# Tuning an antibody Fv against an Algoriphagus response regulator receiver domain

The target was a response regulator receiver domain-containing protein from Algoriphagus, possibly just one domain of it.

Target sequence: MSDTKKILVGEDSSVIINLTKSVLAFENYQMKAARNGKQVLDMLDKEDFDLILMDISMPVMDGALCTQEIRKLEDEKKSKIPIIAISGNVHNYTMDELRKFGFDDFIQKPLDFDKVLATVKKHLN

Starting Fv: VH: EVQLQESGPGLVKPGGSLSLSCAASGFTFNDYWMSWVRQTPERGLEWVAYIRVSGETRYAPSTVKGRFTVSRDNAKNTLYLQMNSLTSEDTAVYYCAAMPTKQATVFEYWGQGTLVTVSS VL: DIQMTQSPASLSASVGDRVTITCRASENIYDILAWYQQKPGKSPKLLVYNADTLEEGVPSRFSGSGSGTDFSLTISSLQPEDFATYYCQHGKGGPLTFGSGTKLEIK

Backbone model:
């Protein structure tokens, strides 16, 4: 059994991806990045993850729609994976709408290391 | 003006103990993880420990862990380091340093440093 | 642990010179690299973070570059106050480590 947690990050900014890798390394979490919602779905089809950090604002398929598609998956291990929204200062959805899409929690940009680590730990156990 | 002021220098014999403190002002203490970094001519700069705003701690490799305890008092804007079972290898200048929680990849603010000497 | 290798260990230069100091990480640290300046008897001062972003108040003659494993700090025209020791540091989580320093001396 692998004790190392593996996090999928949906985010199109290389700067934020690199910062997130550094944050998650403080807890020795493994990370893979997808740059849009379609890539998130493709990676979920190929391998298992313990949690998803999902930027709402991504090109091609945004994070809210991607989350909705994940919740429809027949594989219960994947459809019930914890998904934490990463939101900027402005987006098209209210907090109640984000919960209805299937998000389990959220983190406000700009990313705060303390908040990211606390929120991820909460949902990994 | 940002200030981090470590307690004054210490001289202690091998096997002894020493407590350091660092008073912070000029910034929002609770926006920062606080850290101890030490320096010698031989080993250079060496991260010792940090403590998150929540009180969670991390220590450099096991040689320091178990002998050192970092703590913070968020009401008093003060960082502490308790050092036990000291050896000559712990002789160094000890810096208090602040790591912004929005960029906890860097040591943004540093104290002036305080010399800890472990000698017979 | 990620090891940080700095070169050169020391460098002599004159006021007005352009100098470049390098830092190599033992593994990919993306752009999560900081540079510090330390003058004798003083604490380190943050100059650059995220490889190329200058800290507030740092003169524009300082610039950082690089990504992955290879990084550099350049001072475009040395001033008398720039003679100091310079350290790189990675911020890619886990044990944080510093380079061994580059001492920049007046020629």
């Amino acid at each position: 059994m692998s004790d190392t947690k593996k996090i999928l990050v949906g985010e199109d900014s290389s700067v934020i991806i690199n910062l997130t890798k550094s944050v998650l390394a403080f807890e020795n979490y493994q990370m893979k990045a997808a740059r849009n919602g379609k890539q998130v779905l493709d990676m979920l089809d190929k391998e298992d993850f313990d949690l998803i950090l999902m930027d709402i604002s991504m090109p091609v398929m945004d994070g809210a729609l991607c989350t909705q598609e994940i919740r429809k998956l027949e594989d219960e291990k994947k459809s019930k994976i914890p998904i934490i929204a990463i939101s900027g200062n402005v987006h098209n959805y209210t907090m109640d709408e984000l919960r209805k899409f299937g998000f389990d929690d959220f983190i406000q940009k700009p990313l705060d290391f303390d908040k990211v680590l606390a929120t991820v730990k909460k949902h990994l156990n | 003006e940002v200030q981090l002021q470590e307690s004054g220098p210490g001289l202690v014999k091998p096997g002894g103990s020493l407590s350091l403190s660092c008073a912070a002002s000029g910034f929002t203490f609770n926006d920062y993880w606080m850290s101890w970094v030490r320096q010698t001519p031989e080993r250079g700069l060496e991260w010792v420990a940090y403590i998150r705003v929540s009180g969670e701690t991390r220590y450099a490799p096991s040689t320091v862990k178990g002998r050192f305890t970092v703590s913070r008092d968020n009401a008093k804007n003060t960082l502490y380091l308790q050092m036990n079972s000291l050896t000559s290898e712990d002789t160094a200048v000890y810096y208090c340093a602040a790591m912004p929680t929005k960029q906890a990849t860097v040591f943004e603010y540093w104290g002036q440093g305080t010399l800890v000497t472990v000698s017979s | 642990d990620i090891q940080m290798t700095q070169s050169p260990a020391s460098l002599s230069a004159s006021v007005g010179d352009r100098v470049t100091i390098t830092c190599r990480a033992s593994e990919n640290i993306y752009d999560i690299l900081a540079w510090y300046q330390q003058k004798p008897g003083k604490s380190p001062k943050l100059l650059v973070y995220n490889a190329d972003t200058l800290e507030e108040g740092v003169p524009s003659r300082f610039s950082g570059s690089g990504s992955g494993t290879d990084f550099s700090l350049t001072i475009s025209s040395l001033q008398p106050e720039d003679f100091a020791t310079y350290y790189c540091q990675h911020g890619k989580g886990g044990p944080l480590t510093f380079g061994s320093g580059t001492k920049l001396e007046i020629k």

Structures and outcomes here were all computed, with no affinity measurements behind them. Heavy and light chain residues carry the prefixes H: and L:, and target residues have none. Numbering is sequential along each chain.

The starting Fv sat across two helices and a loop of the target. H:W33 packed against F26, F113, D114 and L117 and hydrogen-bonded to D114. In CDR-H2, H:Y50 lay against F26, H:R52 and H:R58 formed salt bridges with E27, and H:E56 paired with K121. CDR-H3 covered D112 through D114, while the light chain met N18, K21 and S22. Each trial mutated the incumbent, the best design so far, and was compared with it.

## Trial 1: H:M99R/L:G91M/L:L96F

With H:M99R/L:G91M/L:L96F, predicted affinity was far lower, and the starting design stayed. H:M99 had made no stable target contact, the backbone of L:G91 had hydrogen-bonded to S22, and L:L96 had grazed F26. The variant could not be placed reliably on the target, and this trial could not separate the three mutations.

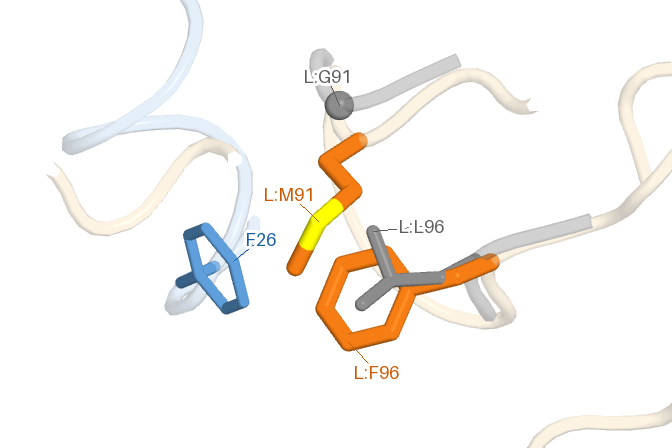
L:G91M and L:L96F near F26, overlaid on the earlier pose, with old side chains gray, new ones orange and target residues blue. In every panel, a dashed line is a polar contact in that particular model; the text counts only contacts that most of the models share.

## Trial 2: H:F107R

The calculation disfavored H:F107R, and it was dropped. Neither side chain at this CDR-H3 position touched the target consistently, yet the pose moved. H:M99 reached F26, H:Q103 reached I16, and H:K102 formed a salt bridge with D112. Meanwhile H:W33 left F113, H:E56 left K121, and H:T101 lost its hydrogen bond to D112. The phenylalanine may have supported the loop from within the Fv, a role poorly suited to a charged residue.

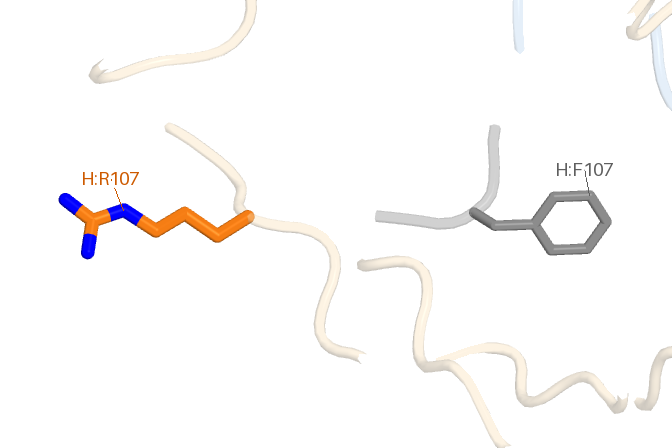
H:F107R with the old binder overlaid on the new pose and no target residue near enough to draw.

## Trial 3: H:K102Q/L:Y30D/L:L96F

H:K102Q/L:Y30D/L:L96F raised predicted affinity and became the incumbent. In CDR-H3, H:K102 had rested against D112, whereas the glutamine rested against P110. In CDR-L1, L:Y30 had packed on N18 and K21; the aspartate kept the K21 contact and added a salt bridge to it. In CDR-L3, the larger L:F96 turned a glancing contact with F26 into real packing. Charge pairing and aromatic contact plausibly outweighed the loss of the L:G91 hydrogen bond to S22, though no single mutation could be credited.

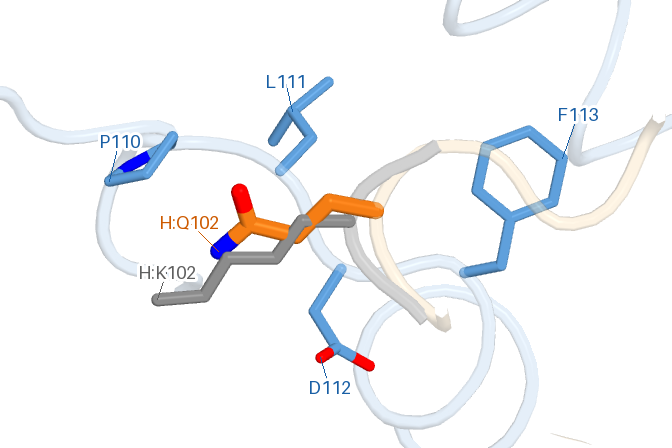
H:K102Q beside target residues P110, L111, D112 and F113.

## Trial 4: H:Y50K

Predicted affinity fell sharply with H:Y50K, which was discarded. The tyrosine had packed against F26, and with lysine no dependable pose emerged. A flexible, charged side chain was probably a poor substitute for a ring beside this hydrophobic residue.

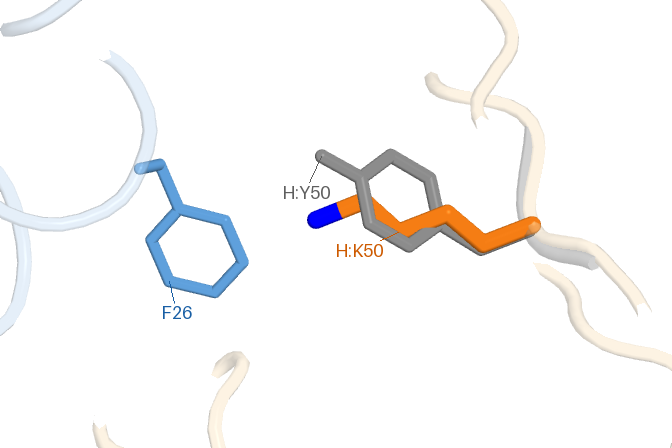
H:Y50K near F26, overlaid on the earlier pose.

## Trial 5: H:R58Y

H:R58Y was favored by the calculation and carried forward. In the incumbent, the arginine had hydrogen-bonded to the backbone of F26, without its original salt bridge to E27. The tyrosine hydrogen-bonded to both E27 and K121. Its hydroxyl can donate and accept hydrogen bonds, which likely suited these oppositely charged neighbors. The gain came even though H:R52 now lay close to the similarly charged K121.

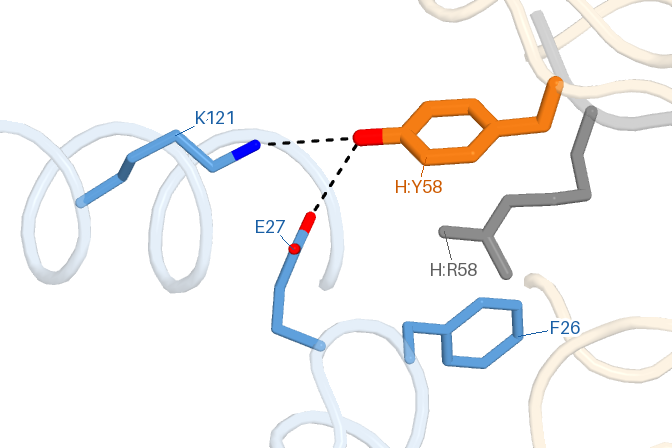
H:R58Y with target residues F26, E27 and K121.

## Trial 6: H:T101A/H:A104P/L:G93F

The combination H:T101A/H:A104P/L:G93F was strongly disfavored by the calculation and was not kept. H:T101 had hydrogen-bonded to D112, made a backbone-to-backbone hydrogen bond with F113, and packed on D114. H:A104 had sat against F113, and L:G93 had brushed A25 and F26. The variant yielded no trustworthy pose. Removing a hydroxyl, constraining CDR-H3 with proline or crowding CDR-L3 with a ring could each have contributed.

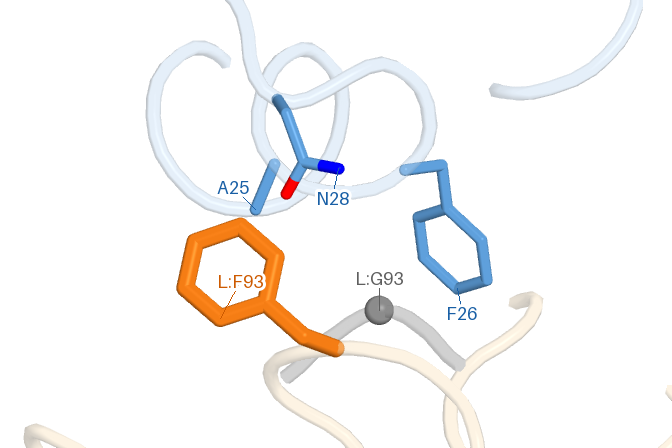
L:G93F near A25, F26 and N28, overlaid on the earlier pose.

## Trial 7: H:S54D

H:S54D gave lower predicted affinity, so the serine remained. Neither residue at this CDR-H2 position held a target contact, although H:Y58 lost its hydrogen bond to K121. The added charge may have acted indirectly, but the contacts offered no clear explanation.

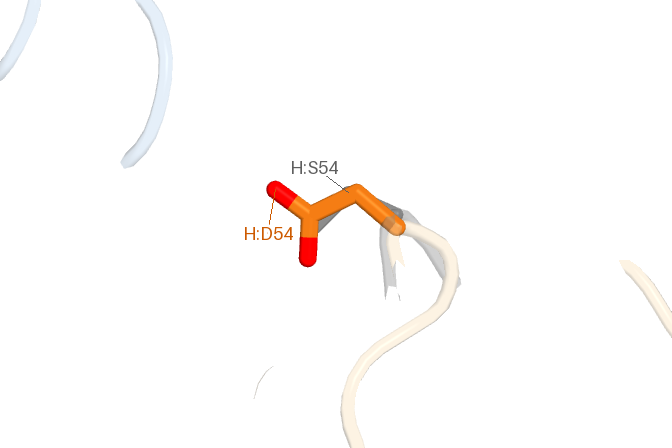
H:S54D, with no target residue near enough to draw.

## Trial 8: H:A104Y

For H:A104Y, predicted affinity was much lower, and the incumbent stood. The alanine had fitted against F113, while the tyrosine variant found no convincing placement. Because this mutation came alone, it suggested that the space beside F113 was too tight for a large ring.

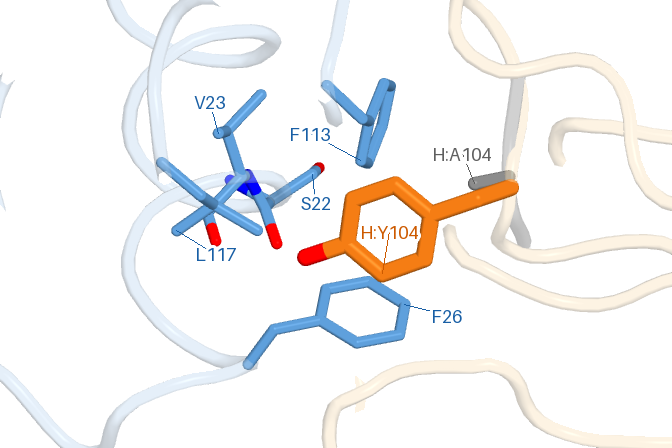
H:A104Y among S22, V23, F26, F113 and L117, overlaid on the earlier pose.

## Trial 9: H:T101S

The calculation heavily disfavored H:T101S, and threonine was retained. Serine preserved the hydrogen bond to D112 and the backbone bond with F113, but no longer packed on D114. H:Y58 also lost its bond to K121. The two side chains differ by just a methyl group, which probably filled space against D114 and helped hold the loop in shape.

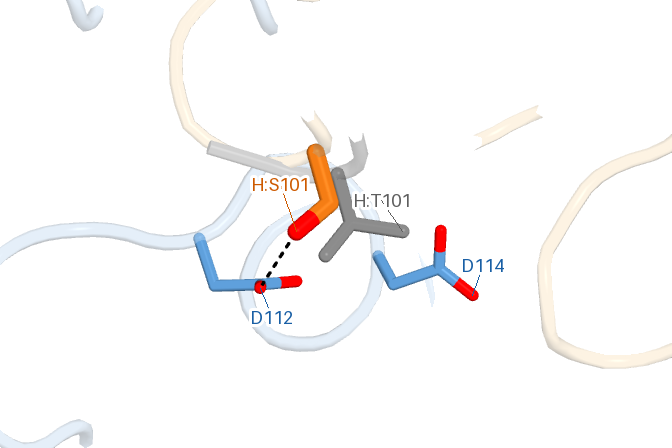
H:T101S beside D112 and D114.

## Trial 10: H:R52S/H:S54G/L:D30L

H:R52S/H:S54G/L:D30L was set aside after a steep drop in predicted affinity. H:R52 had formed a salt bridge with E27 while lying near K121, L:D30 had paired with K21, and H:S54 had made no lasting contact. No reliable pose was obtained. Removing charged partners on both chains was a plausible cause, although the glycine might also have loosened CDR-H2.

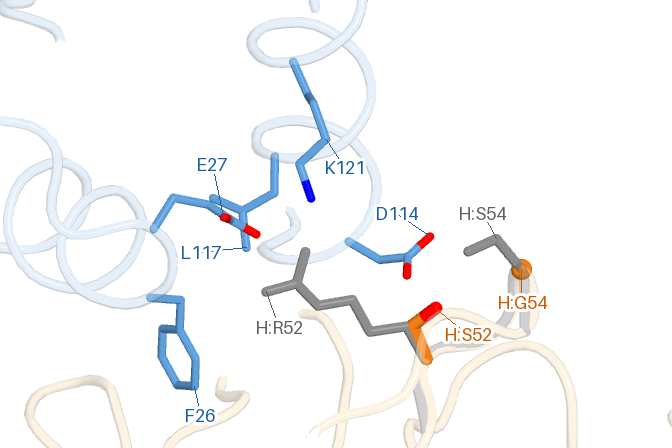
H:R52S and H:S54G with F26, E27, D114, L117 and K121, overlaid on the earlier pose.

## Trial 11: H:T101S/L:G91M

Predicted affinity was far lower for H:T101S/L:G91M, and neither mutation was kept. Serine again held its hydrogen bonds but gave up the packing on D114. L:M91 only skimmed F26, as the glycine had. H:Y58 lost its bond to K121, and H:R52 was no longer close to that lysine. Since H:T101S had fared badly alone, it could account for the result, and the methionine brought no evident rescue.

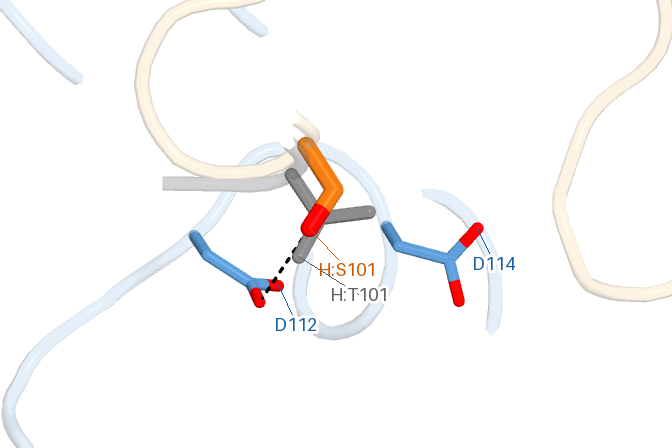
H:T101S in the double mutant, beside D112 and D114.

## Trial 12: H:M99R

On its own, H:M99R was strongly disfavored by the calculation, leaving the incumbent unchanged. The methionine had no persistent target contact, yet the arginine variant could not be positioned with confidence. A charge at the base of CDR-H3 may have disturbed the packing beneath the binding surface. This mutation could therefore have been enough to explain trial 1.

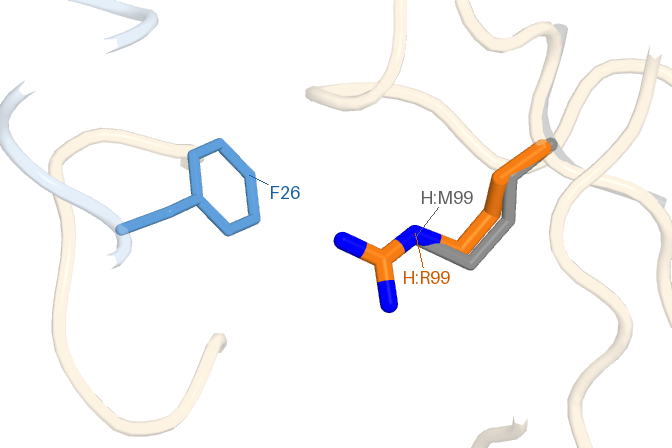
H:M99R near F26, overlaid on the earlier pose.

## Trial 13: H:Y50F/H:E56V

Predicted affinity was higher with H:Y50F/H:E56V, the new incumbent. H:F50 kept the packing on F26, so the tyrosine hydroxyl appeared dispensable. H:E56 had paired with K121 but also sat near the negative E27; valine gave up both interactions and only brushed E27.

The pose shifted. H:R52 moved away from K121 and gained a salt bridge and a backbone hydrogen bond with D114. H:Y58 lost its bond to K121 but packed on F26, which H:W33 left. Relief of like-charge repulsion may have helped, though neither mutation was tested alone.

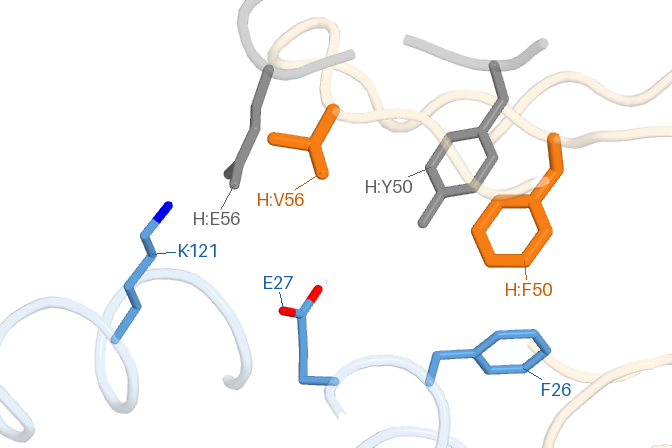
H:E56V and H:Y50F with F26, E27 and K121.

## Trial 14: H:W33Y

H:W33Y lowered predicted affinity greatly and was rejected. The tryptophan in CDR-H1 had packed on F113, D114 and L117 and hydrogen-bonded to D114. With tyrosine, no credible pose was found. The smaller ring probably could not match the indole's breadth and hydrogen-bond geometry together.

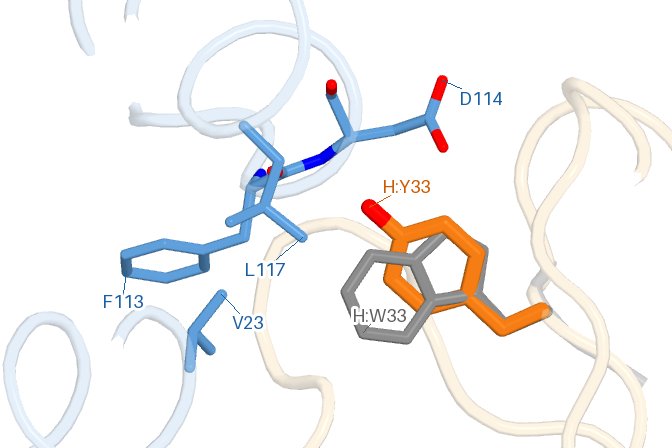
H:W33Y near V23, F113, D114 and L117, overlaid on the earlier pose.

## The final design and what the target wants

The best design came from trial 13 and carried H:Y50F/H:E56V/H:R58Y/H:K102Q/L:Y30D/L:L96F. Its predicted affinity was far higher than the starting design's, and its interface was modelled with confidence.

Final Fv: VH: EVQLQESGPGLVKPGGSLSLSCAASGFTFNDYWMSWVRQTPERGLEWVAFIRVSGVTYYAPSTVKGRFTVSRDNAKNTLYLQMNSLTSEDTAVYYCAAMPTQQATVFEYWGQGTLVTVSS VL: DIQMTQSPASLSASVGDRVTITCRASENIDDILAWYQQKPGKSPKLLVYNADTLEEGVPSRFSGSGSGTDFSLTISSLQPEDFATYYCQHGKGGPFTFGSGTKLEIK

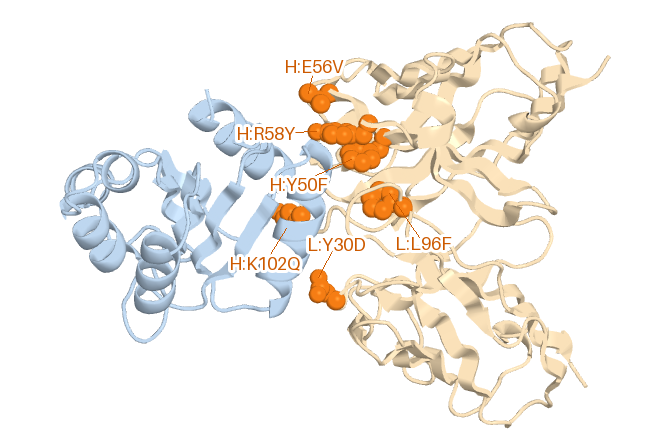
The final complex, with the target pale blue, the binder pale orange and side chains differing from the start as orange spheres.

The predictions favored aromatic side chains around F26, supplied by H:F50, H:Y58 and L:F96, with H:Y58 also hydrogen-bonding to E27. Along D112 to L117, they favored tryptophan at H:33, threonine with both its hydroxyl and methyl at H:101, and a small residue at H:104. H:R52 provided a positive partner for D114.

At the edges, the favored design had neutral residues at H:56 and H:102, and its light chain met N18, L19 and S22. L:D30 ended against N18 without its K21 salt bridge, so that pairing did not appear essential.

The predictions argued against lysine at H:50, bulk at H:104, and even conservative replacements of H:W33 or H:T101. They also disfavored the charges tried at H:54, H:99 and H:107, even though the original residues there had no steady contact with the target.